The target is antirestriction protein.

Target sequence: MENLSEARIYVGTYAKYNEGSIFGEWMDLADYSDSEEFYDACKVLHSDEEDPELMFQDWENIPSGLIGESWLSENIFEVIEAVSDLSETQQNAFSVWLNHTSSDIASENINDLIQSFEDDYQGEYKDEEDYAYELVEDCYDLPDFAKTYFDYEKFARDLFMTDYWFEDGFVFRIN

Starting minibinder sequence: NKKSREKRKERVLEEARELLEEFRENGKLSPISRRELFRLARIIQEHFPDDEEAQELFEEMLEVIRQN

Predicted structure:
């Protein structure tokens, strides 16, 4: 997943492109609260044209499917805002989760995706055994005597074979 | 850094010269080549505005773009 806080578009016009003018400007999507504000700024940039036909000549840090040369998803600003509300750690975990589940951020409702991610996400751990230890401490009332002999490594292997998956320090439930 | 920036400049200028040669040989640019030349000109203007070598090529690039 791209770093959406750095999403930007180089905005020109078809008229300028066709006449050989390279005039345009990189516009940071984080500077705008919605598509209306963004398009208003584009019109100001190209105010020498009465009705500019905008041409997005290049872009960075925008997921595939949310932008094209002559169109921008109206939902991109909602996506940026929703993802920006996650902590940095959660954004990294969300990226891992999206890749693993093959989820399409361009076609699915972003709030539903984040809810599904939050439902699956268990947190950040050193390794599978670290998670297994915490799970035993939090969810199983083992006598102190039994904890001394408990095989956390074997328990972790069983957990992560059937109930959880682990990638890049992040633990998720299997659905 | 300066080494990475200089290497990028060399690549941009080399690619631009290849497209200008296409124009010299054929008397025109394909639509794809014109789009690429436009992109390279924009990079030069943004990242190498004070580089004398790049700016000389930039002027030639703009002239070719306008002719196509």
């Amino acid at each position: 997943m791209e770093n959406l806080s750095e999403a930007r578009i180089y905005v020109g016009t078809y008229a300028k492109y066709n006449e050989g003018s390279i005039f345009g400007e990189w516009m940071d999507l984080a500077d705008y609260s919605d598509s209306e504000e963004f398009y208003d700024a584009c019109k100001v940039l190209h105010s020498d044209e009465e009705d500019p036909e905008l041409m997005f000549q290049d872009w960075e840090n925008i997921p595939s499917g949310l932008i094209g040369e002559s169109w921008l998803s109206e939902n991109i600003f909602e996506v940026i805002e929703a993802v920006s509300d996650l902590s940095e750690t959660q954004q990294n975990a969300f990226s891992v989760w999206l890749n693993h589940t093959s989820s399409d951020i361009a076609s699915e409702n972003i709030n539903d995706l984040i809810q599904s991610f939050e439902d699956d996400y268990q947190g950040e751990y050193k390794d599978e055994e670290d998670y297994a230890y915490e799970l035993v401490e939090d969810c199983y009332d083992l006598p102190d005597f039994a904890k001394t002999y408990f095989d956390y490594e074997k328990f972790a292997r069983d957990l992560f074979m059937t109930d959880y998956w682990f990638e890049d320090g992040f633990v998720f439930r299997i659905n | 850094n300066k080494k990475s920036r200089e290497k990028r400049k060399e690549r941009v200028l080399e690619e631009a010269r290849e497209l200008l040669e296409e124009f010299r040989e054929n008397g025109k640019l394909s639509p794809i080549s014109r789009r690429e030349l436009f992109r390279l000109a924009r990079i030069i203007q943004e990242h190498f505005p004070d580089d004398e070598e790049a700016q000389e090529l930039f002027e030639e690039m703009l002239e070719v773009i306008r002719q196509n």

Every verdict on binding here comes from a prediction of the interface, so structures and outcomes alike are computed, not measured.

## Design 1: Arg34, Arg35 and Phe38

The starting binder is the first template, the design to beat. What happens with tryptophan in place of its Arg34, tyrosine in place of Arg35 and methionine in place of Phe38?

Result: Predicted binding is reduced. All three positions lie on the binder's second helix. In the template, Arg34 hydrogen bonds to the backbone of target Tyr17 and Asn18, Arg35 forms a salt bridge with target Glu69, and Phe38 rests against target Tyr17, Ser21, Ile22 and Gln57. The variant cannot be placed reliably on the target, so no one swap takes the blame, and the template stays.

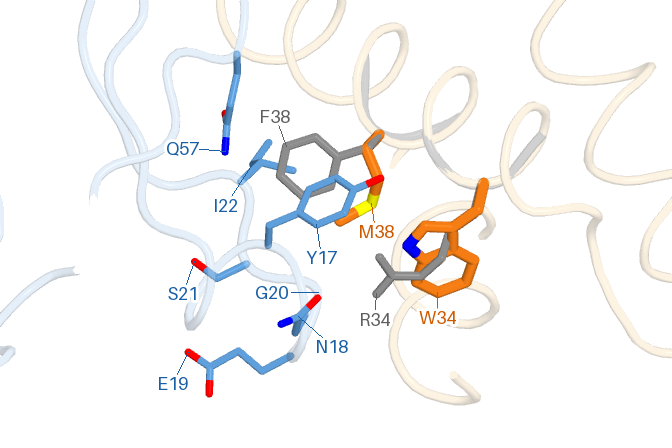
Methionine in place of Phe38 and tryptophan in place of Arg34, laid onto the template's pose, with old side chains gray, new ones orange and target residues, including Tyr17, Asn18 and Ile22, blue. Only one of the repeated predictions is pictured each time, with dashes for its possible hydrogen bonds; some don't hold up in repeat predictions, and the text doesn't count them.

## Design 2: Arg34 and Phe38

How does the binder fare with leucine in place of Arg34 and tryptophan in place of Phe38?

Result: Computed binding goes down, and no dependable bound arrangement emerges. Leucine's side chain cannot offer arginine's hydrogen bonds to the target backbone, and tryptophan may be too large for the spot that phenylalanine fills. Either could be responsible, and neither is kept.

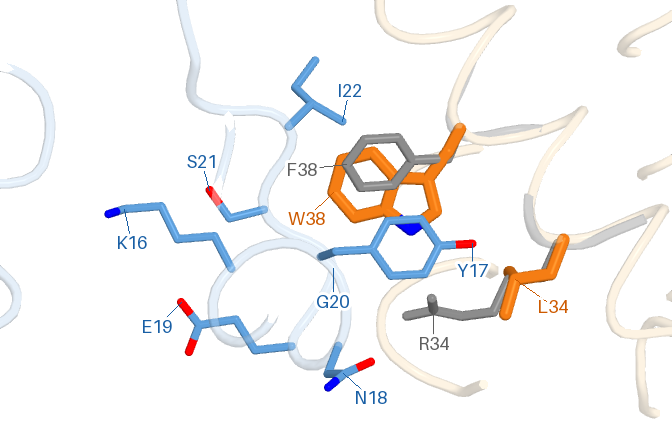
Tryptophan in place of Phe38 and leucine in place of Arg34, overlaid on the template's pose near target Tyr17, Asn18 and Ile22.

## Design 3: Glu46

What about leucine in place of Glu46, farther along the binder's second helix?

Result: This swap reduces predicted binding. Glu46 hydrogen bonds to Trp26, on a strand of the target, and leucine has no polar group to do the same. That loss may matter, but the variant's position on the target is too uncertain to show what leucine does instead. The template keeps its glutamate.

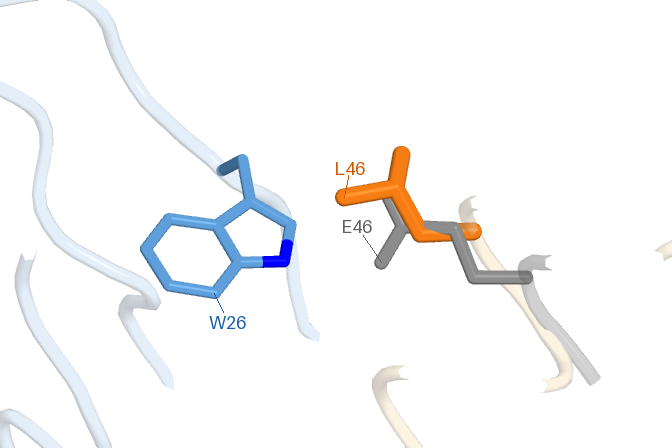
Leucine in place of Glu46, beside target Trp26.

## Design 4: His47

What does glutamate in place of the binder's His47 do?

Result: Predicted binding is greatly improved. The contacts do not explain why, since neither residue at this second-helix position touches the target consistently. The added negative charge might favor the helix or alter the binder's electrostatics, but that is conjecture. This design becomes the template, and Glu47 is carried forward.

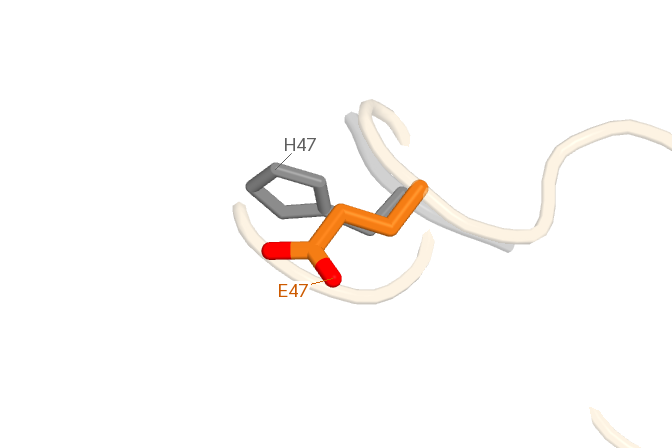
Glutamate in place of His47, with no target residue near enough to be drawn.

## Design 5: Phe38

On the new template, what follows from alanine in place of Phe38?

Result: Computed binding goes down sharply. The phenylalanine ring lies across target Tyr17, Ser21, Ile22 and Gln57, whereas alanine offers only a methyl group, and the variant finds no convincing position on the target. Since this swap comes alone, it suggests that the surface buried by the ring helps anchor the binder. Phe38 stays.

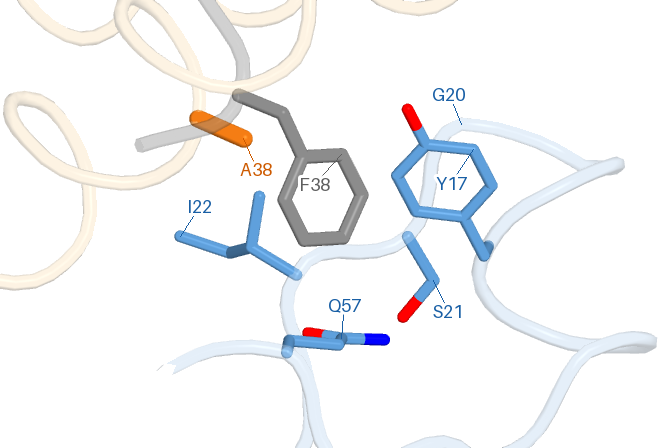
Alanine in place of Phe38, with target Tyr17, Gly20, Ser21, Ile22 and Gln57.

## Design 6: Arg35, Phe38 and Glu46

What if the binder has glutamate in place of Arg35, glutamine in place of Phe38 and serine in place of Glu46?

Result: Predicted binding is much reduced, and the modelled complex is unreliable. In the template, Arg35 leans on target Tyr17, hydrogen bonds to the backbone of target Gln57 and pairs with target Glu69, which would probably repel a glutamate. Glutamine gives up the aromatic ring, and serine may be too short to reach target Trp26. These effects cannot be separated, and all three swaps are dropped.

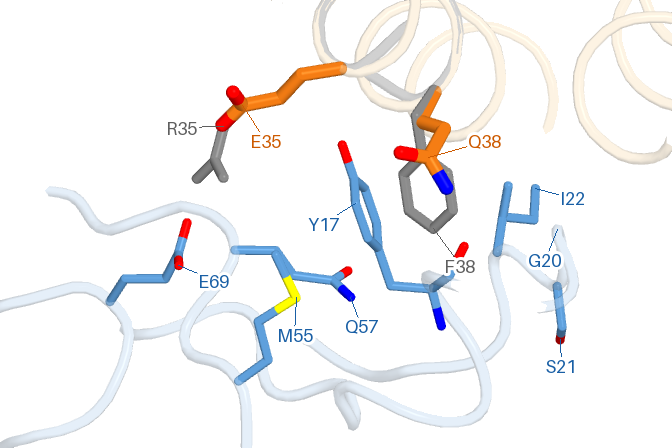
Glutamine in place of Phe38 and glutamate in place of Arg35, laid onto the template's pose among target Tyr17, Ile22, Gln57 and Glu69.

## Design 7: Ala41 and Leu62

How does the template respond to methionine in place of Ala41 and isoleucine in place of Leu62?

Result: Computed binding falls a long way. Ala41, on the second helix, and Leu62, on the third, both touch Ile22 in a target loop. The replacements are also hydrophobic, but methionine is much longer than alanine and isoleucine branches closer to the backbone than leucine. A poor fit is plausible, though there is no trustworthy complex to confirm it. The template stands.

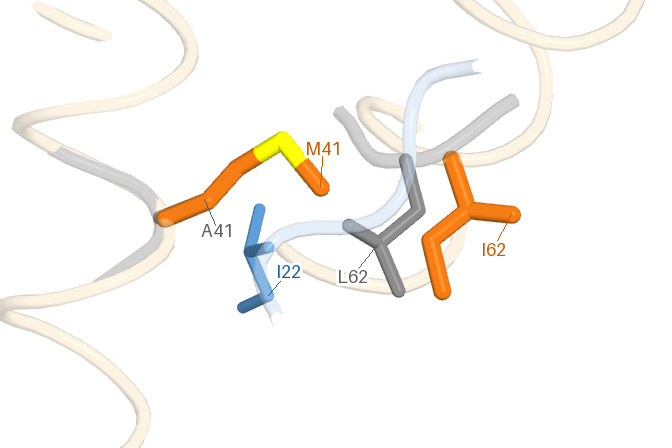
Isoleucine in place of Leu62 and methionine in place of Ala41, overlaid on the template's pose around target Ile22.

## Design 8: Arg42 and Leu62

What comes of isoleucine in place of the binder's Arg42 and tryptophan in place of its Leu62?

Result: Predicted binding is reduced. Arg42, on the second helix, sits against target Tyr10 and forms a salt bridge with target Asp58. Isoleucine keeps the Tyr10 contact and adds target Trp26 and Gln57, but loses the charge pair. Trp62 trades leucine's contact with target Ile22 for a hydrogen bond to the backbone of target Gly20.

Elsewhere, binder Arg39 settles against target Asp58, and binder Glu47 comes close to target Glu60, a like charge. The new contacts apparently fail to offset the losses and this possible repulsion. Neither swap is kept.

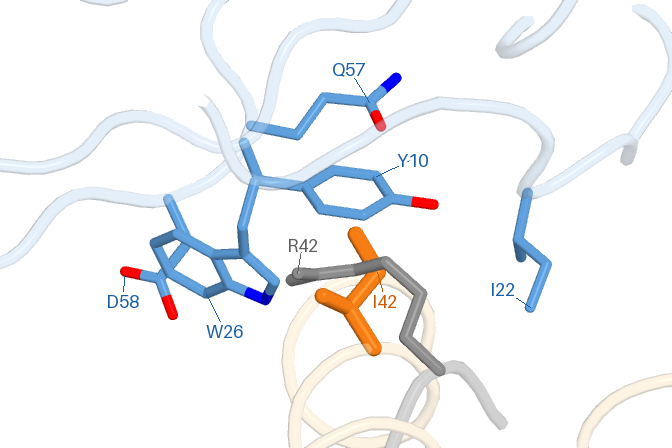
Isoleucine in place of Arg42, with target Tyr10, Ile22, Trp26, Gln57 and Asp58.

## Design 9: Glu46

What happens with phenylalanine in place of the binder's Glu46?

Result: Predicted binding is essentially unchanged. The hydrogen bond to target Trp26 disappears, and the new ring lies against target Tyr10, perhaps an even trade. The hydrogen bond therefore looks replaceable. Leucine may have lacked a comparable contact in design 3, although it was tried on a different template. With no gain, Glu46 remains.

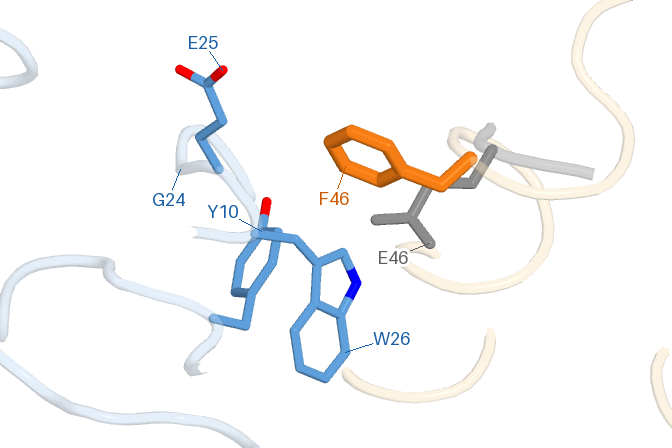
Phenylalanine in place of Glu46, near target Tyr10, Gly24, Glu25 and Trp26.

## Design 10: Phe38

How does the binder do with asparagine in place of Phe38?

Result: Computed binding drops steeply, and the binder has no well-defined placement. Asparagine is small and polar, and probably cannot cover the patch around target Tyr17 and Ile22 as the ring does. Together with the alanine result, this points to a need for a broad nonpolar side chain here. The template keeps Phe38.

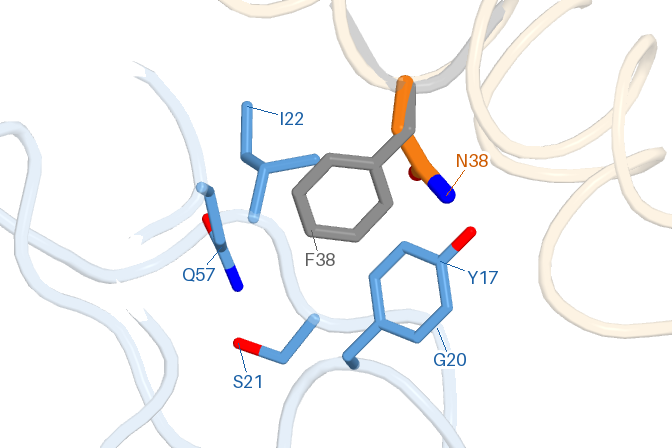
Asparagine in place of Phe38, laid onto the template's pose by target Tyr17, Ser21, Ile22 and Gln57.

## Design 11: Arg39

What is the effect of leucine in place of Arg39, on the binder's second helix?

Result: Computed binding holds about level. Arginine only grazes target Asp58, and leucine only brushes target Gln57. A position this peripheral seems to contribute little with either side chain, and the template retains arginine.

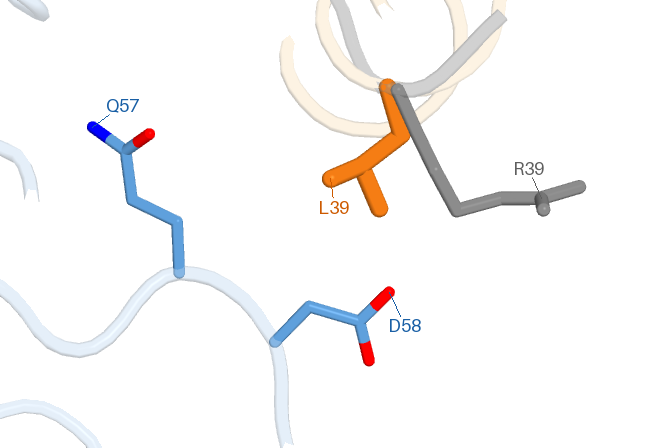
Leucine in place of Arg39, beside target Gln57 and Asp58.

## Design 12: Arg35 and Arg66

What if the binder carries lysine in place of Arg35 and lysine in place of Arg66?

Result: Computed binding goes up. Lys35 preserves the salt bridge with target Glu69 and the contact with target Tyr17. The hydrogen bond to the backbone of target Gln57 is gone, and the binder's own backbone at position 35 now bonds to Tyr17. On the third helix, Lys66 skims target Glu19 and Gly20 just as arginine did. The visible change is at position 35, but the gain belongs to the pair, and both enter the template.

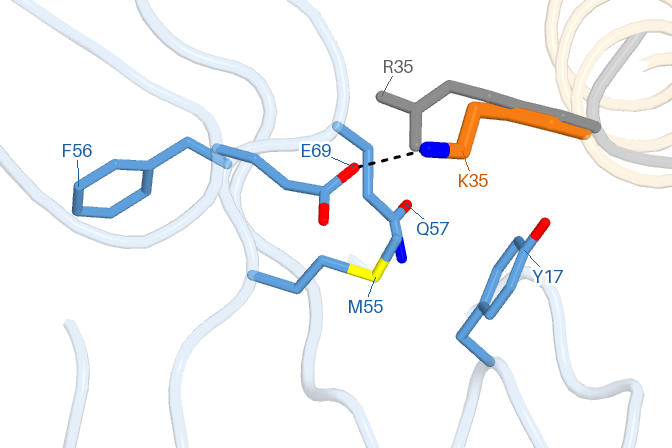
Lysine in place of Arg35, with target Tyr17, Met55, Gln57 and Glu69.

## Design 13: Arg34 and Arg39

How does this template fare with leucine in place of Arg34 and tyrosine in place of Arg39?

Result: Predicted binding is heavily reduced, with no credible bound structure. Leucine removes the side chain that hydrogen bonds to the backbone of target Tyr17 and Asn18, while tyrosine replaces one that hardly reaches target Asp58. That makes position 34 the likelier cause, though the bulky tyrosine cannot be cleared. Both swaps are discarded.

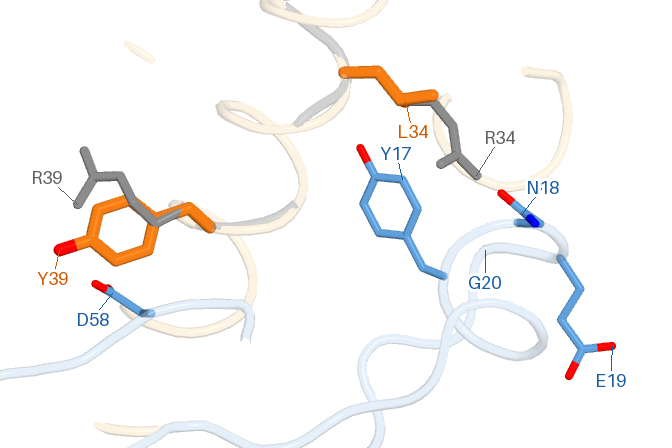
Leucine in place of Arg34 and tyrosine in place of Arg39, overlaid on the template's pose near target Tyr17, Asn18 and Asp58.

## Design 14: Arg34

What does serine in place of the binder's Arg34 do?

Result: Computed binding goes down by a wide margin. Serine still makes a hydrogen bond to target Tyr17, but arginine's hold on the backbone of Tyr17 and Asn18 is lost. This swap isolates position 34 and suggests that polarity alone is insufficient. Arginine's reach and its positively charged tip, well suited to backbone carbonyls, probably matter. Arg34 stays.

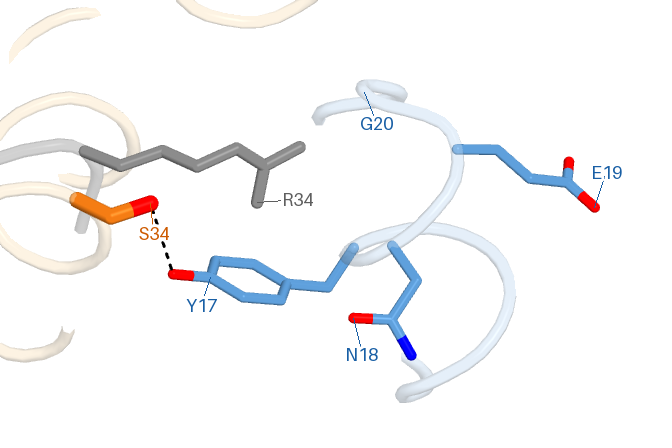
Serine in place of Arg34, with target Tyr17, Asn18, Glu19 and Gly20.

## Design 15: Lys35, Ile65 and Asn68

What follows from arginine in place of the binder's Lys35, methionine in place of Ile65 and aspartate in place of Asn68?

Result: Predicted binding is improved. Arg35 keeps lysine's interactions with target Tyr17 and Glu69 and also reaches target Met55. On the third helix, Ile65 touched target Gly20, whereas the longer, flexible Met65 meets the hydrophobic side chain of target Ile22. Position 68, at the binder's tail, makes no lasting contact either way.

Binder Arg34 also gains packing against target Tyr17, and binder Phe38 against target Gly20. A snugger fit may explain the gain, though no swap is isolated. All three pass into the template.

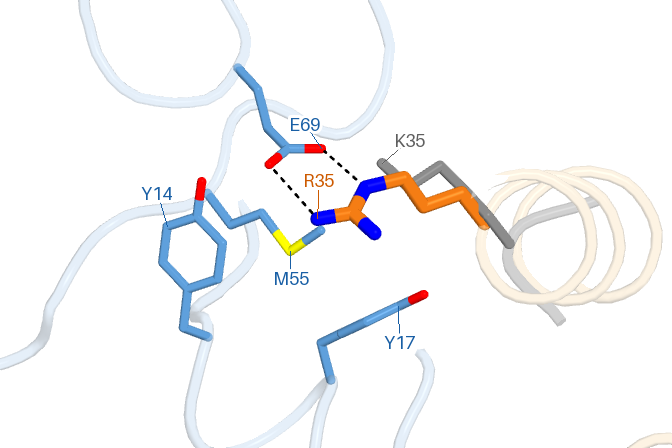
Arginine in place of Lys35, among target Tyr14, Tyr17, Met55 and Glu69.

## Design 16: Lys28, Gln45 and Met65

What happens with serine in place of the binder's Lys28, lysine in place of Gln45 and leucine in place of Met65?

Result: Computed binding is far lower. Leu65 only skirts target Gly20 and Ile22, while Lys45, on the second helix, now presses against that isoleucine, which glutamine scarcely reached. Position 28, in a loop, has no stable target contact before or after.

The packing of binder Arg34, Arg35 and Phe38 against target Tyr17, Met55 and Gly20, respectively, disappears, although Phe38 regains target Gln57. Losing methionine's reach or putting a charge beside a hydrophobic residue could each contribute. The template stays.

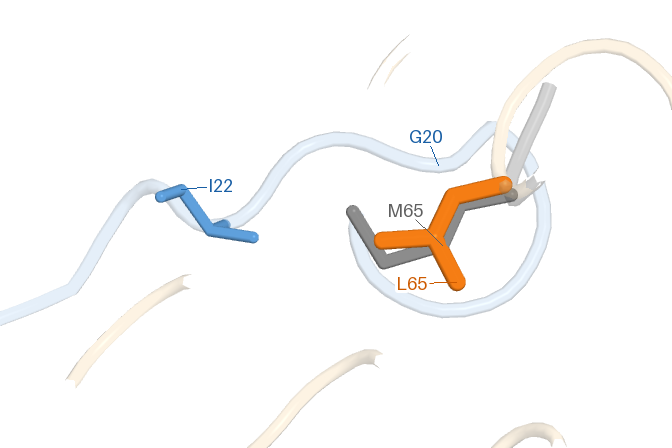
Leucine in place of Met65, beside target Gly20 and Ile22.

## What this target wants

The best design overall is design 15, whose predicted binding is far better than the starting binder's. It carries glutamate in place of His47, methionine in place of Ile65, lysine in place of Arg66 and aspartate in place of Asn68, with position 35 back at arginine.

Final sequence: NKKSREKRKERVLEEARELLEEFRENGKLSPISRRELFRLARIIQEEFPDDEEAQELFEEMLEVMKQD

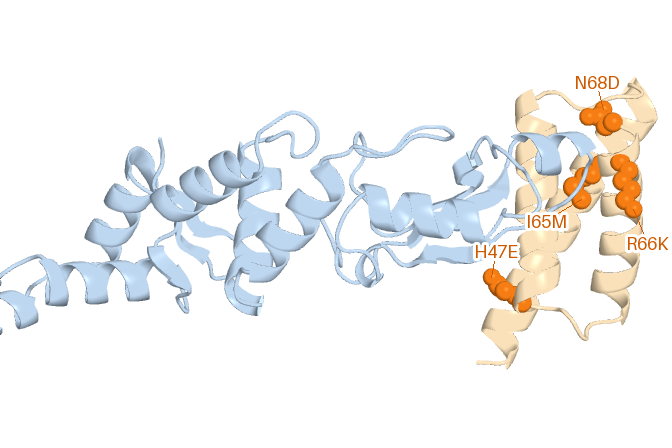
The whole final complex, with the target pale blue, the binder pale orange and side chains that differ from the start as orange spheres.

The predictions favor a hydrophobic center flanked by positive charges. Binder Phe38 covers target Tyr17, Gly20 and Ile22, while binder Phe58 and Met65 meet Ile22 from the third helix. Around them, the binder does best with arginine at 34 for the backbone of target Tyr17, arginine or lysine at 35 for target Glu69, and arginine at 42 for target Tyr10 and Asp58. Position 46 accepts glutamate, bonding to target Trp26, or phenylalanine, resting on target Tyr10. Glutamate at 47 is strongly favored despite having no steady contact, so positions outside the interface deserve attention too.

The clearest things to avoid, each reducing predicted binding on its own, are alanine or asparagine at binder position 38, serine at 34 and leucine at 46. Combined swaps argue more tentatively against removing the positive charge at 35 or 42, and against disturbing the fit around target Ile22 through binder Ala41, Leu62 or Met65.